Biochemist: The target is a cupin type-2 domain-containing protein from Bacillota: MAASVVGKLNAQYAKFFIGDSYLEPLSKKVGLANVTFKPGTRNNWHIHHAKENGGQLLICIGGQGIYKEWGKPAILLKKGMVIEIPANVKHYHGATKDSYFAHLAMEIPGTEPSNEWLEEVNDEAYLKDNEEILKEE

The starting nanobody is: EVQLVESGGGLVQPGGSLRLSCAASGYLSRFPMVGWYRQAPGKGREFVAAITSRGTANYADSVKGRFTISRDNSKNTVYLQMNSLRAEDTAVYYCAAEKELYSVYSYWGQGTQVTVSS

Predicted structure:
Amino acid sequence: MAASVVGKLNAQYAKFFIGDSYLEPLSKKVGLANVTFKPGTRNNWHIHHAKENGGQLLICIGGQGIYKEWGKPAILLKKGMVIEIPANVKHYHGATKDSYFAHLAMEIPGTEPSNEWLEEVNDEAYLKDNEEILKEE
Amino acid sequence: EVQLVESGGGLVQPGGSLRLSCAASGYLSRFPMVGWYRQAPGKGREFVAAITSRGTANYADSVKGRFTISRDNSKNTVYLQMNSLRAEDTAVYYCAAEKELYSVYSYWGQGTQVTVSS
């Protein structure tokens, strides 16, 4: 049984996040990392491009998170959930407004992968998504 | 299995310029992030600048407006143009590449010395 590792401030990706996040790579052999978001923190809209396969696997390990694909309803994320983020789809994820969120991340193998970071998820849109997912609690 | 080799360091006066190069033995454009870090004597390693595979650059506040990171895919090389150099920029500069998203720089070069002194 391994405890969640918060890691260091995510300086290298800070431009693509609103709020503070923390990053801890968990292996030198497998591309597996823990990502922790403070309450209110989320990444920008972004796309995991791939010619074939690809995408990103999230394994939720703590707190409450939000996941949203462009044009679809947001989803509340809780410990134990596994999300396969499809390649070539504009999406964002992060903590809910009042909770931290932690997840493991692993790149799903694909051909010609790349990552495209897009615009910030503004406060109005983010809070609306929070209201929608949390009112069902 | 990817080697990164830095070059272009040296001695320069305050206000001067240097251009660092980072040549990769592998296919550099496949990495989500390639960047530069620096380490002054007795201090920890410090983020300087990074560029994504699609060309988006990010900079530490201490170097914004003075340093520019760029890439040349045809030469499999990333550059750091350093202008308006100051004494506090003196450090060993390391190139680093992130093997996979969030893998946090799986490959590091051996460094190139930059000394800013009058």
């Amino acid at each position: 049984m391994a405890a969640s590792v918060v890691g260091k401030l995510n300086a290298q990706y800070a431009k693509f996040f609103i709020g503070d996040s923390y990053l801890e790579p968990l292996s030198k052999k497998v591309g597996l990392a823990n990502v922790t978001f403070k309450p209110g923190t989320r990444n920008n809209w972004h796309i995991h491009h791939a010619k074939e396969n690809g995408g990103q696997l999230l394994i939720c390990i703590g707190g409450q998170g939000i996941y949203k694909e462009w044009g679809k309803p947001a989803i509340l994320l809780k410990k134990g959930m596994v999300i396969e983020i499809p390649a070539n789809v504009k999406h964002y994820h992060g903590a809910t407004k009042d909770s931290y969120f932690a997840h493991l991340a692993m790149e799903i193998p694909g051909t010609e992968p790349s990552n495209e970071w897009l615009e910030e998820v503004n406060d109005e849109a983010y809070l609306k998504d929070n209201e929608e997912i949390l009112k069902e609690e | 299995e990817v080697q990164l080799v830095e070059s272009g360091g040296g001695l320069v006066q305050p206000g001067g310029s240097l251009r660092l190069s980072c040549a990769a033995s592998g296919y550099l454009s496949r990495f989500p992030m390639v960047g530069w870090y620096r380490q002054a004597p007795g201090k920890g390693r410090e983020f300087v600048a990074a560029i994504t595979s699609r060309g988006t650059a990010n900079y530490a506040d201490s170097v914004k407006g003075r340093f520019t990171i760029s890439r040349d895919n045809s030469k499999n090389t990333v550059y750091l143009q350093m202008n308006s150099l100051r004494a506090e920029d003196t450090a060993v500069y390391y190139c680093a590449a992130e093997k996979e998203l969030y893998s946090v720089y799986s490959y590091w070069g051996q460094g190139t010395q930059v000394t800013v002194s009058s």

How does it sit?

Structural biologist: These structures and outcomes are model predictions, so experiments might disagree. Numbering runs sequentially along each chain. In CDR3, E98, L101 and Y102 gather around target Y13, as does CDR1's M33. CDR2 lies against target K15 and F16 and reaches S114 and E116.

Biochemist: What's the verdict on S53G/Y102N?

Structural biologist: CDR2's S53 grazes target S114 and N115, while binder Y102 rests against target Y13, L23 and V35. The prediction is very unfavorable, with no reliable placement. Losing the aromatic ring may be responsible, but the swaps aren't separated.

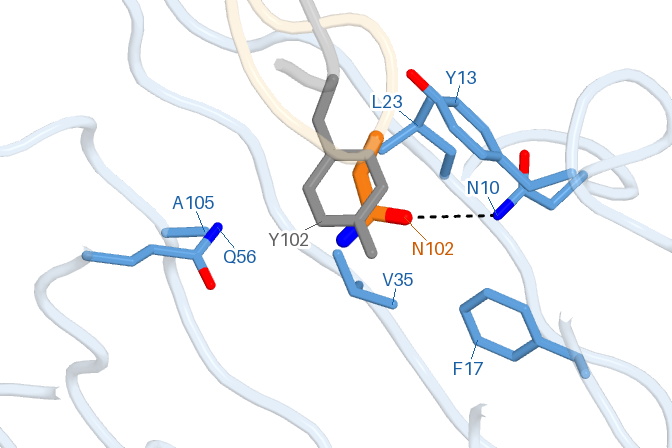
Y102N near target Y13, L23 and V35, with the old side chain gray, the new one orange and target residues blue. Only one of the repeated predictions is pictured each time, with dashes for its possible hydrogen bonds; the text follows the consensus of the predictions, so the two can differ.

Biochemist: Does E100Y/S106G cost us anything?

Structural biologist: In CDR3, E100 sits near target E107, another negative charge, and S106 has no lasting contact. Predicted binding improves, making this the working design. Y100 lies against target V30 and G31 and hydrogen-bonds to K29's backbone. Replacing repulsion with packing plausibly helps, though S106G may contribute.

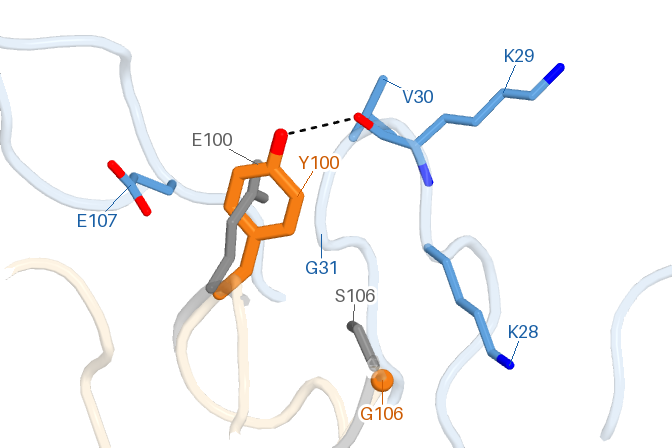
E100Y/S106G with target K29, V30, G31 and E107.

Biochemist: Evaluate R54G/Y100R: better, worse or equivalent?

Structural biologist: CDR2's R54 hydrogen-bonds to target S114 and touches E116; Y100 has the contacts just described. This is a far worse predicted binder, without a dependable pose. Two contact patches change together, so either could matter.

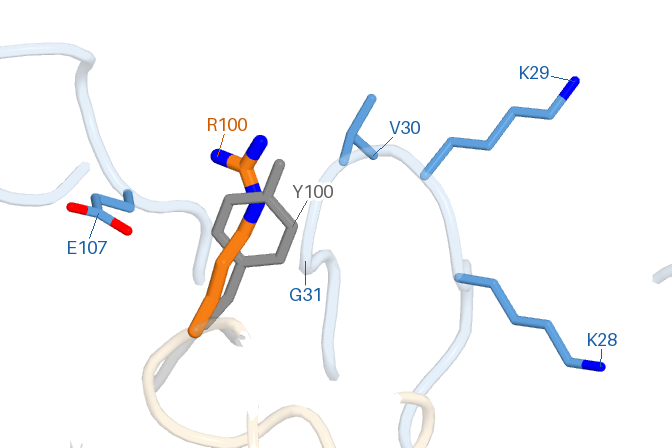
Y100R beside target K29, V30, G31 and E107.

Biochemist: What happens to binding with S103G?

Structural biologist: S103, in CDR3, has no stable target contact. Modelled binding increases, and the swap carries forward. G103 skims target Q12, Y13, L23 and P25. Binder Y102 gains target A105, binder N58 shifts its contacts, and R54 loses its bond to target S114. Glycine may let the loop settle closer.

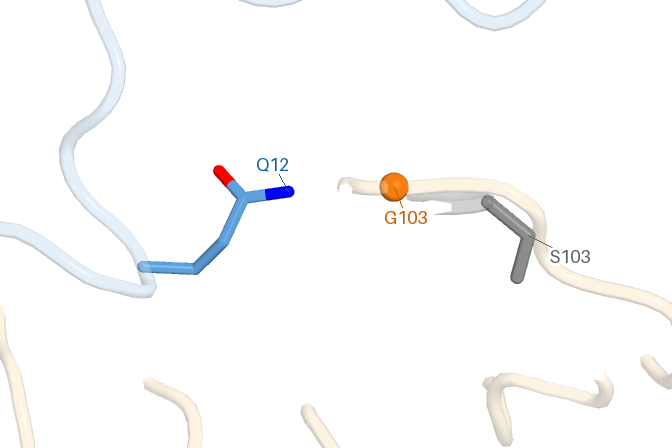
S103G near target Q12.

Biochemist: Should S53K go into affinity maturation?

Structural biologist: Binder S53 now makes no consistent contact. No, the swap is predicted to undermine binding. Lysine only brushes target S114, and the contacts don't explain the loss.

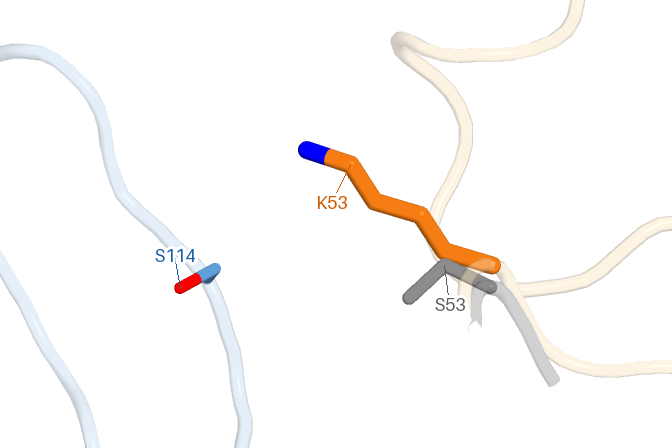
S53K near target S114.

Biochemist: What's the verdict on E98M?

Structural biologist: Binder E98 both touches and hydrogen-bonds to target Y13. Predicted binding is much weaker, with no trustworthy pose. Methionine probably cannot replace the carboxylate as a hydrogen-bond partner.

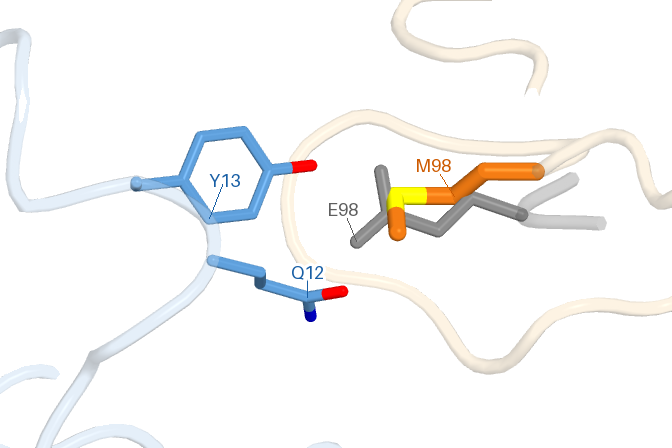
E98M beside target Q12 and Y13.

Biochemist: Does Y100Q cost anything?

Structural biologist: Binder Y100 now lies against target V30, G31 and E107. Yes, computed binding falls. Glutamine hydrogen-bonds to target G31's backbone and still touches G31 and E107, but loses V30. The ring's broader nonpolar surface seems worth more than that bond.

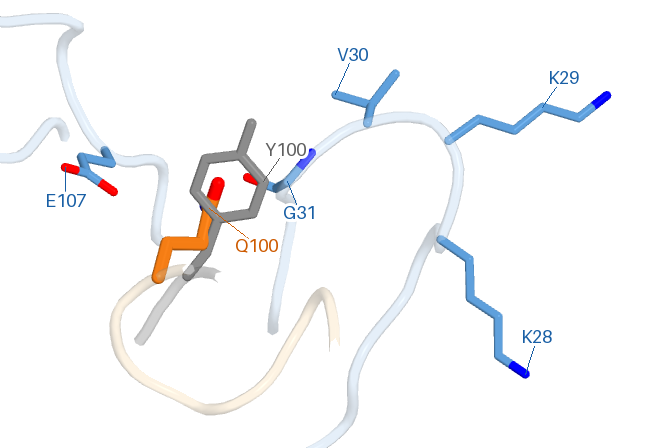
Y100Q beside target V30, G31 and E107.

Biochemist: Is Y102L better, worse or equivalent?

Structural biologist: Binder Y102 nestles among target Y13, F17, L23, V35, A105 and W117. The candidate is predicted to be far worse. Leucine keeps target A105 but otherwise shifts to G31, L32, Q56 and M106. It apparently cannot fill the aromatic-lined pocket as tyrosine does.

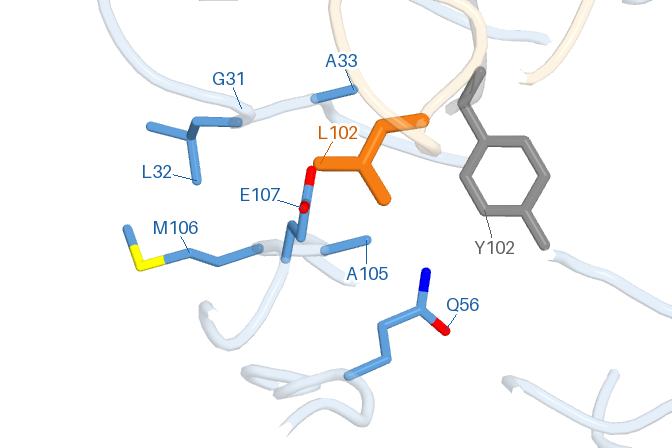
Y102L with target G31, L32, Q56, A105 and M106.

Biochemist: Suppose I introduce M33F/A50S?

Structural biologist: Binder M33 leans on target Y13, and CDR2's A50 grazes target Q12. Expected binding drops sharply, and no convincing pose emerges. Both side chains grow, so crowding is possible, but neither swap is isolated.

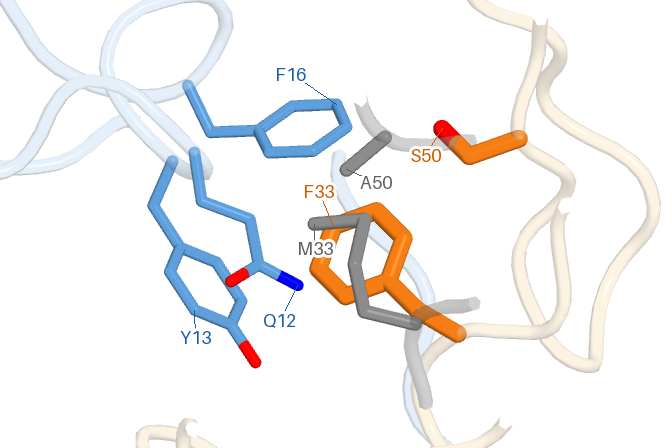
M33F/A50S near target Q12, Y13 and F16.

Biochemist: Should N58Y/Y102W go in?

Structural biologist: CDR2's N58 hydrogen-bonds to the target backbone at Q12 and K15, while Y102 occupies its pocket. No, the pair severely undermines predicted binding and leaves the placement uncertain. Tyrosine might disrupt those bonds, or tryptophan might overfill the pocket.

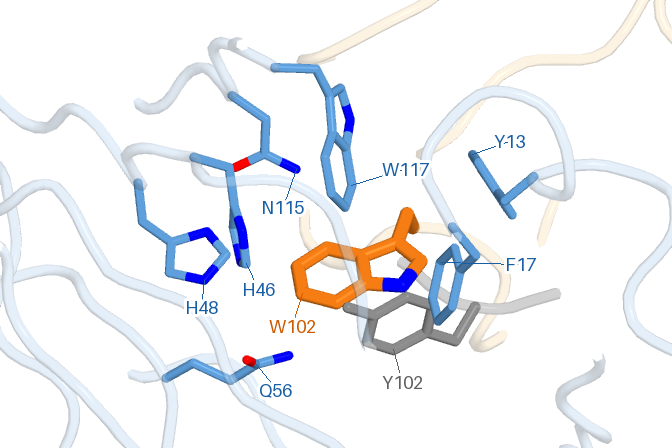
Y102W among target Y13, F17, H48 and W117.

Biochemist: What's the verdict on V104Y?

Structural biologist: CDR3's V104 touches target P25, K28, G31 and A33. The prediction is strongly unfavorable. Of those partners, tyrosine keeps only P25, and binder Y102 loses target F17. A bulky ring here probably displaces the loop.

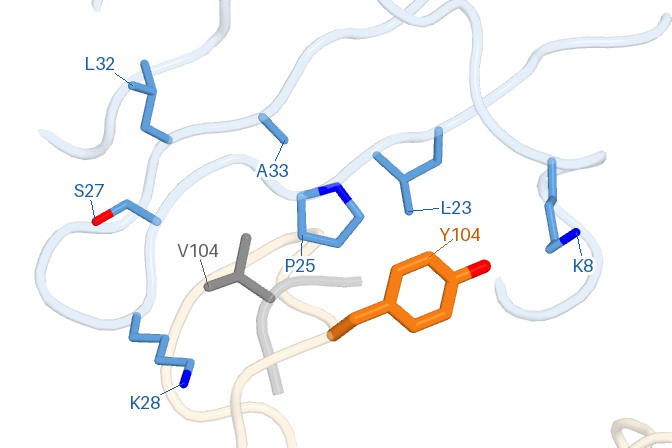
V104Y near target P25, K28 and A33.

Biochemist: Does R54G alone cost anything?

Structural biologist: Binder R54 currently rests against target E116. Yes, modelled binding weakens. Glycine holds no target contact, suggesting that the long, positive side chain is useful beside that acidic residue.

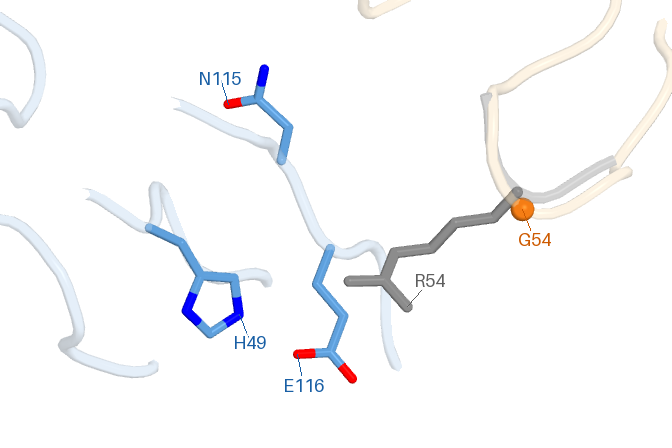
R54G near target H49, N115 and E116.

Biochemist: How would you evaluate R54N/E98W?

Structural biologist: Binder R54 meets target E116, and binder E98 hydrogen-bonds to target Y13. This is a far worse predicted binder, with no reliable docking. That fits the earlier losses at both positions, though their shares here are unknown.

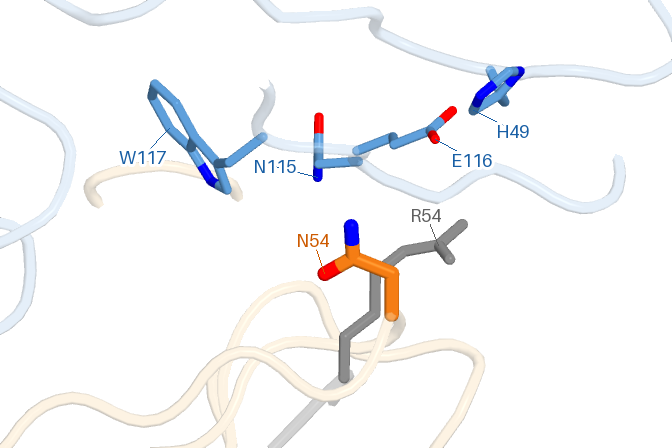
R54N near target N115, E116 and W117.

Biochemist: What happens with P32N/Y105G?

Structural biologist: CDR1's P32 lightly touches target Y13 and N115, and CDR3's Y105 skims target Q12 and K28. Predicted binding increases, so both swaps join the working design. N32 hydrogen-bonds to target Y13 and N115, while G105 grazes target K28. Binder R54 regains its bond to target S114, and Y102's backbone bonds to target Y13, though some CDR2 contacts lapse. The new polar bonds could explain the gain, as could shedding tyrosine's bulk.

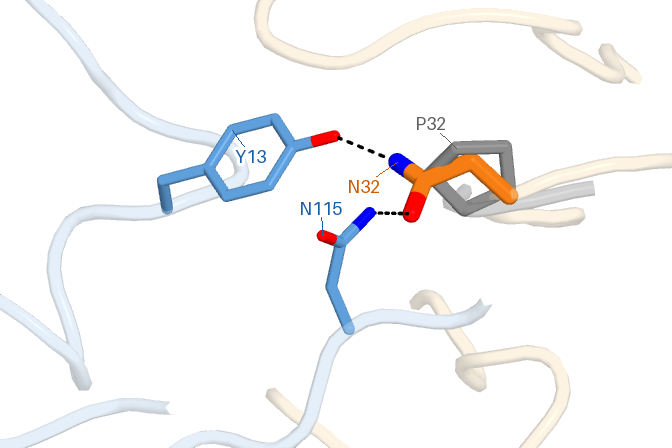
P32N beside target Y13 and N115.

Biochemist: Should V104A go into maturation?

Structural biologist: Binder V104 still touches target P25, K28, G31 and A33. Yes, the swap boosts computed binding and is kept. Alanine retains only target G31, but binder G105 gains a backbone-to-backbone hydrogen bond with target S27, binder Y107 meets target K28, and Y100 meets target V30. The smaller side chain probably lets its neighbors approach, consistent with tyrosine's poor showing here.

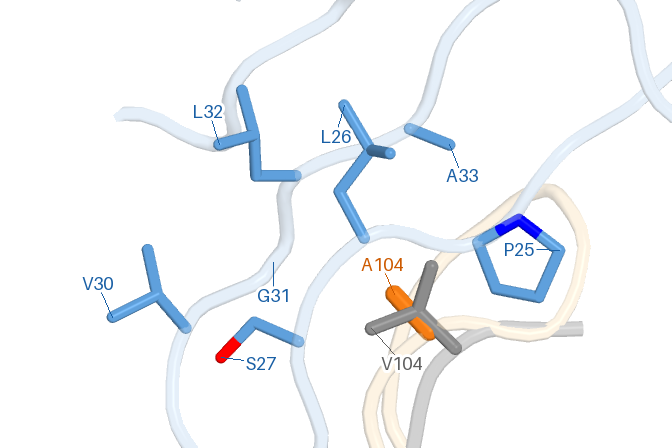
V104A near target P25, S27, G31 and A33.

Biochemist: What's the verdict on L101H?

Structural biologist: Binder L101 sits against target Y13 and N115. Unfavorable: predicted binding is weaker. Histidine hydrogen-bonds to target Q56 and N115 but gives up Y13, and binder Y107 loses target K28. Nonpolar contact with Y13 seems more valuable than the added bonds.

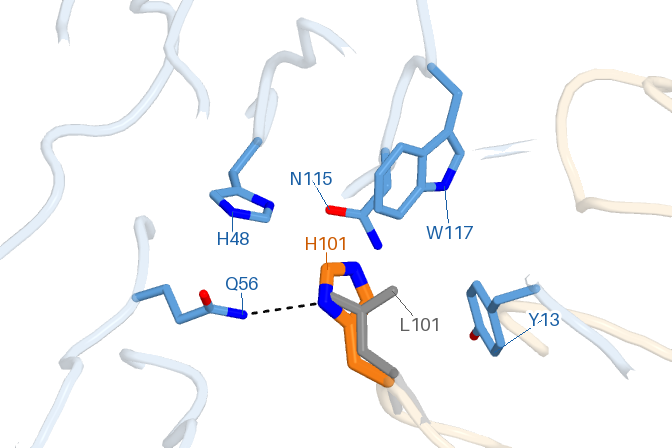
L101H among target Y13, Q56 and N115.

Biochemist: Does R54G/G105F cost us anything?

Structural biologist: Binder R54 now hydrogen-bonds to target S114 and forms a salt bridge with E116, while G105 bonds to target S27's backbone. Yes, the predicted loss is large. Those interactions disappear, F105 meets target Q12, and binder Y102 loses target A105 and W117. R54G hurt on its own earlier, and phenylalanine may add to that by shifting CDR3.

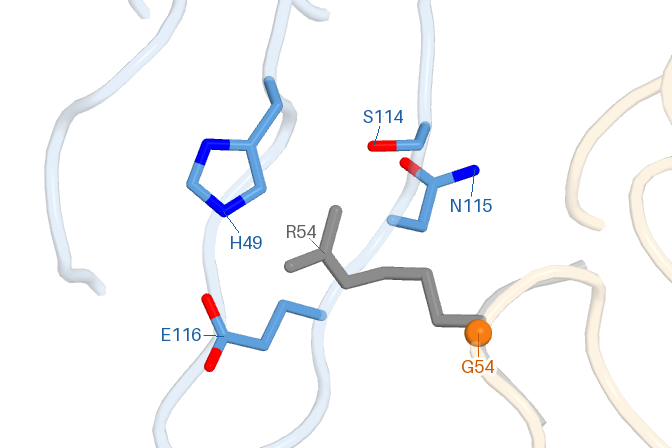
R54G near target S114, N115 and E116.

Biochemist: Which candidate is best overall?

Structural biologist: The one carrying P32N/E100Y/S103G/V104A/Y105G/S106G: EVQLVESGGGLVQPGGSLRLSCAASGYLSRFNMVGWYRQAPGKGREFVAAITSRGTANYADSVKGRFTISRDNSKNTVYLQMNSLRAEDTAVYYCAAEKYLYGAGGYWGQGTQVTVSS

It is predicted to bind far better than the start, with a confidently modelled interface.

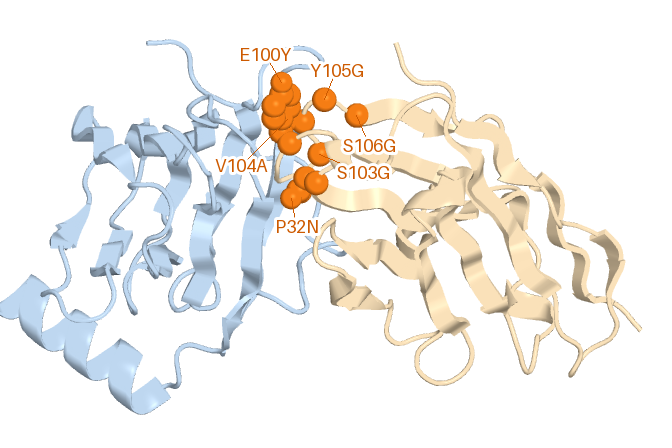
The whole final complex, with the target pale blue, the binder pale orange and side chains that differ from the start as orange spheres.

Biochemist: So what does this target want from a binder?

Structural biologist: The predictions favor surrounding target Y13, with hydrogen bonds from binder N32 and E98 and nonpolar contact from M33 and L101. They favor tyrosine at binder position 102, in the pocket lined by target Y13, F17, L23, V35 and W117, and another at 100, against target V30 and G31. In CDR2, arginine at 54 suits target S114 and E116, while binder N58 bonds to the target backbone.

Small residues at binder positions 103 through 106 appear to let CDR3 lie close, although only the gains at 103 and 104 are isolated. The predictions argue against bulk at 104 and perhaps 105, lysine at 53, and probably a negative charge facing target E107. They also disfavor trading nonpolar packing at 100 or 101 for extra hydrogen bonds.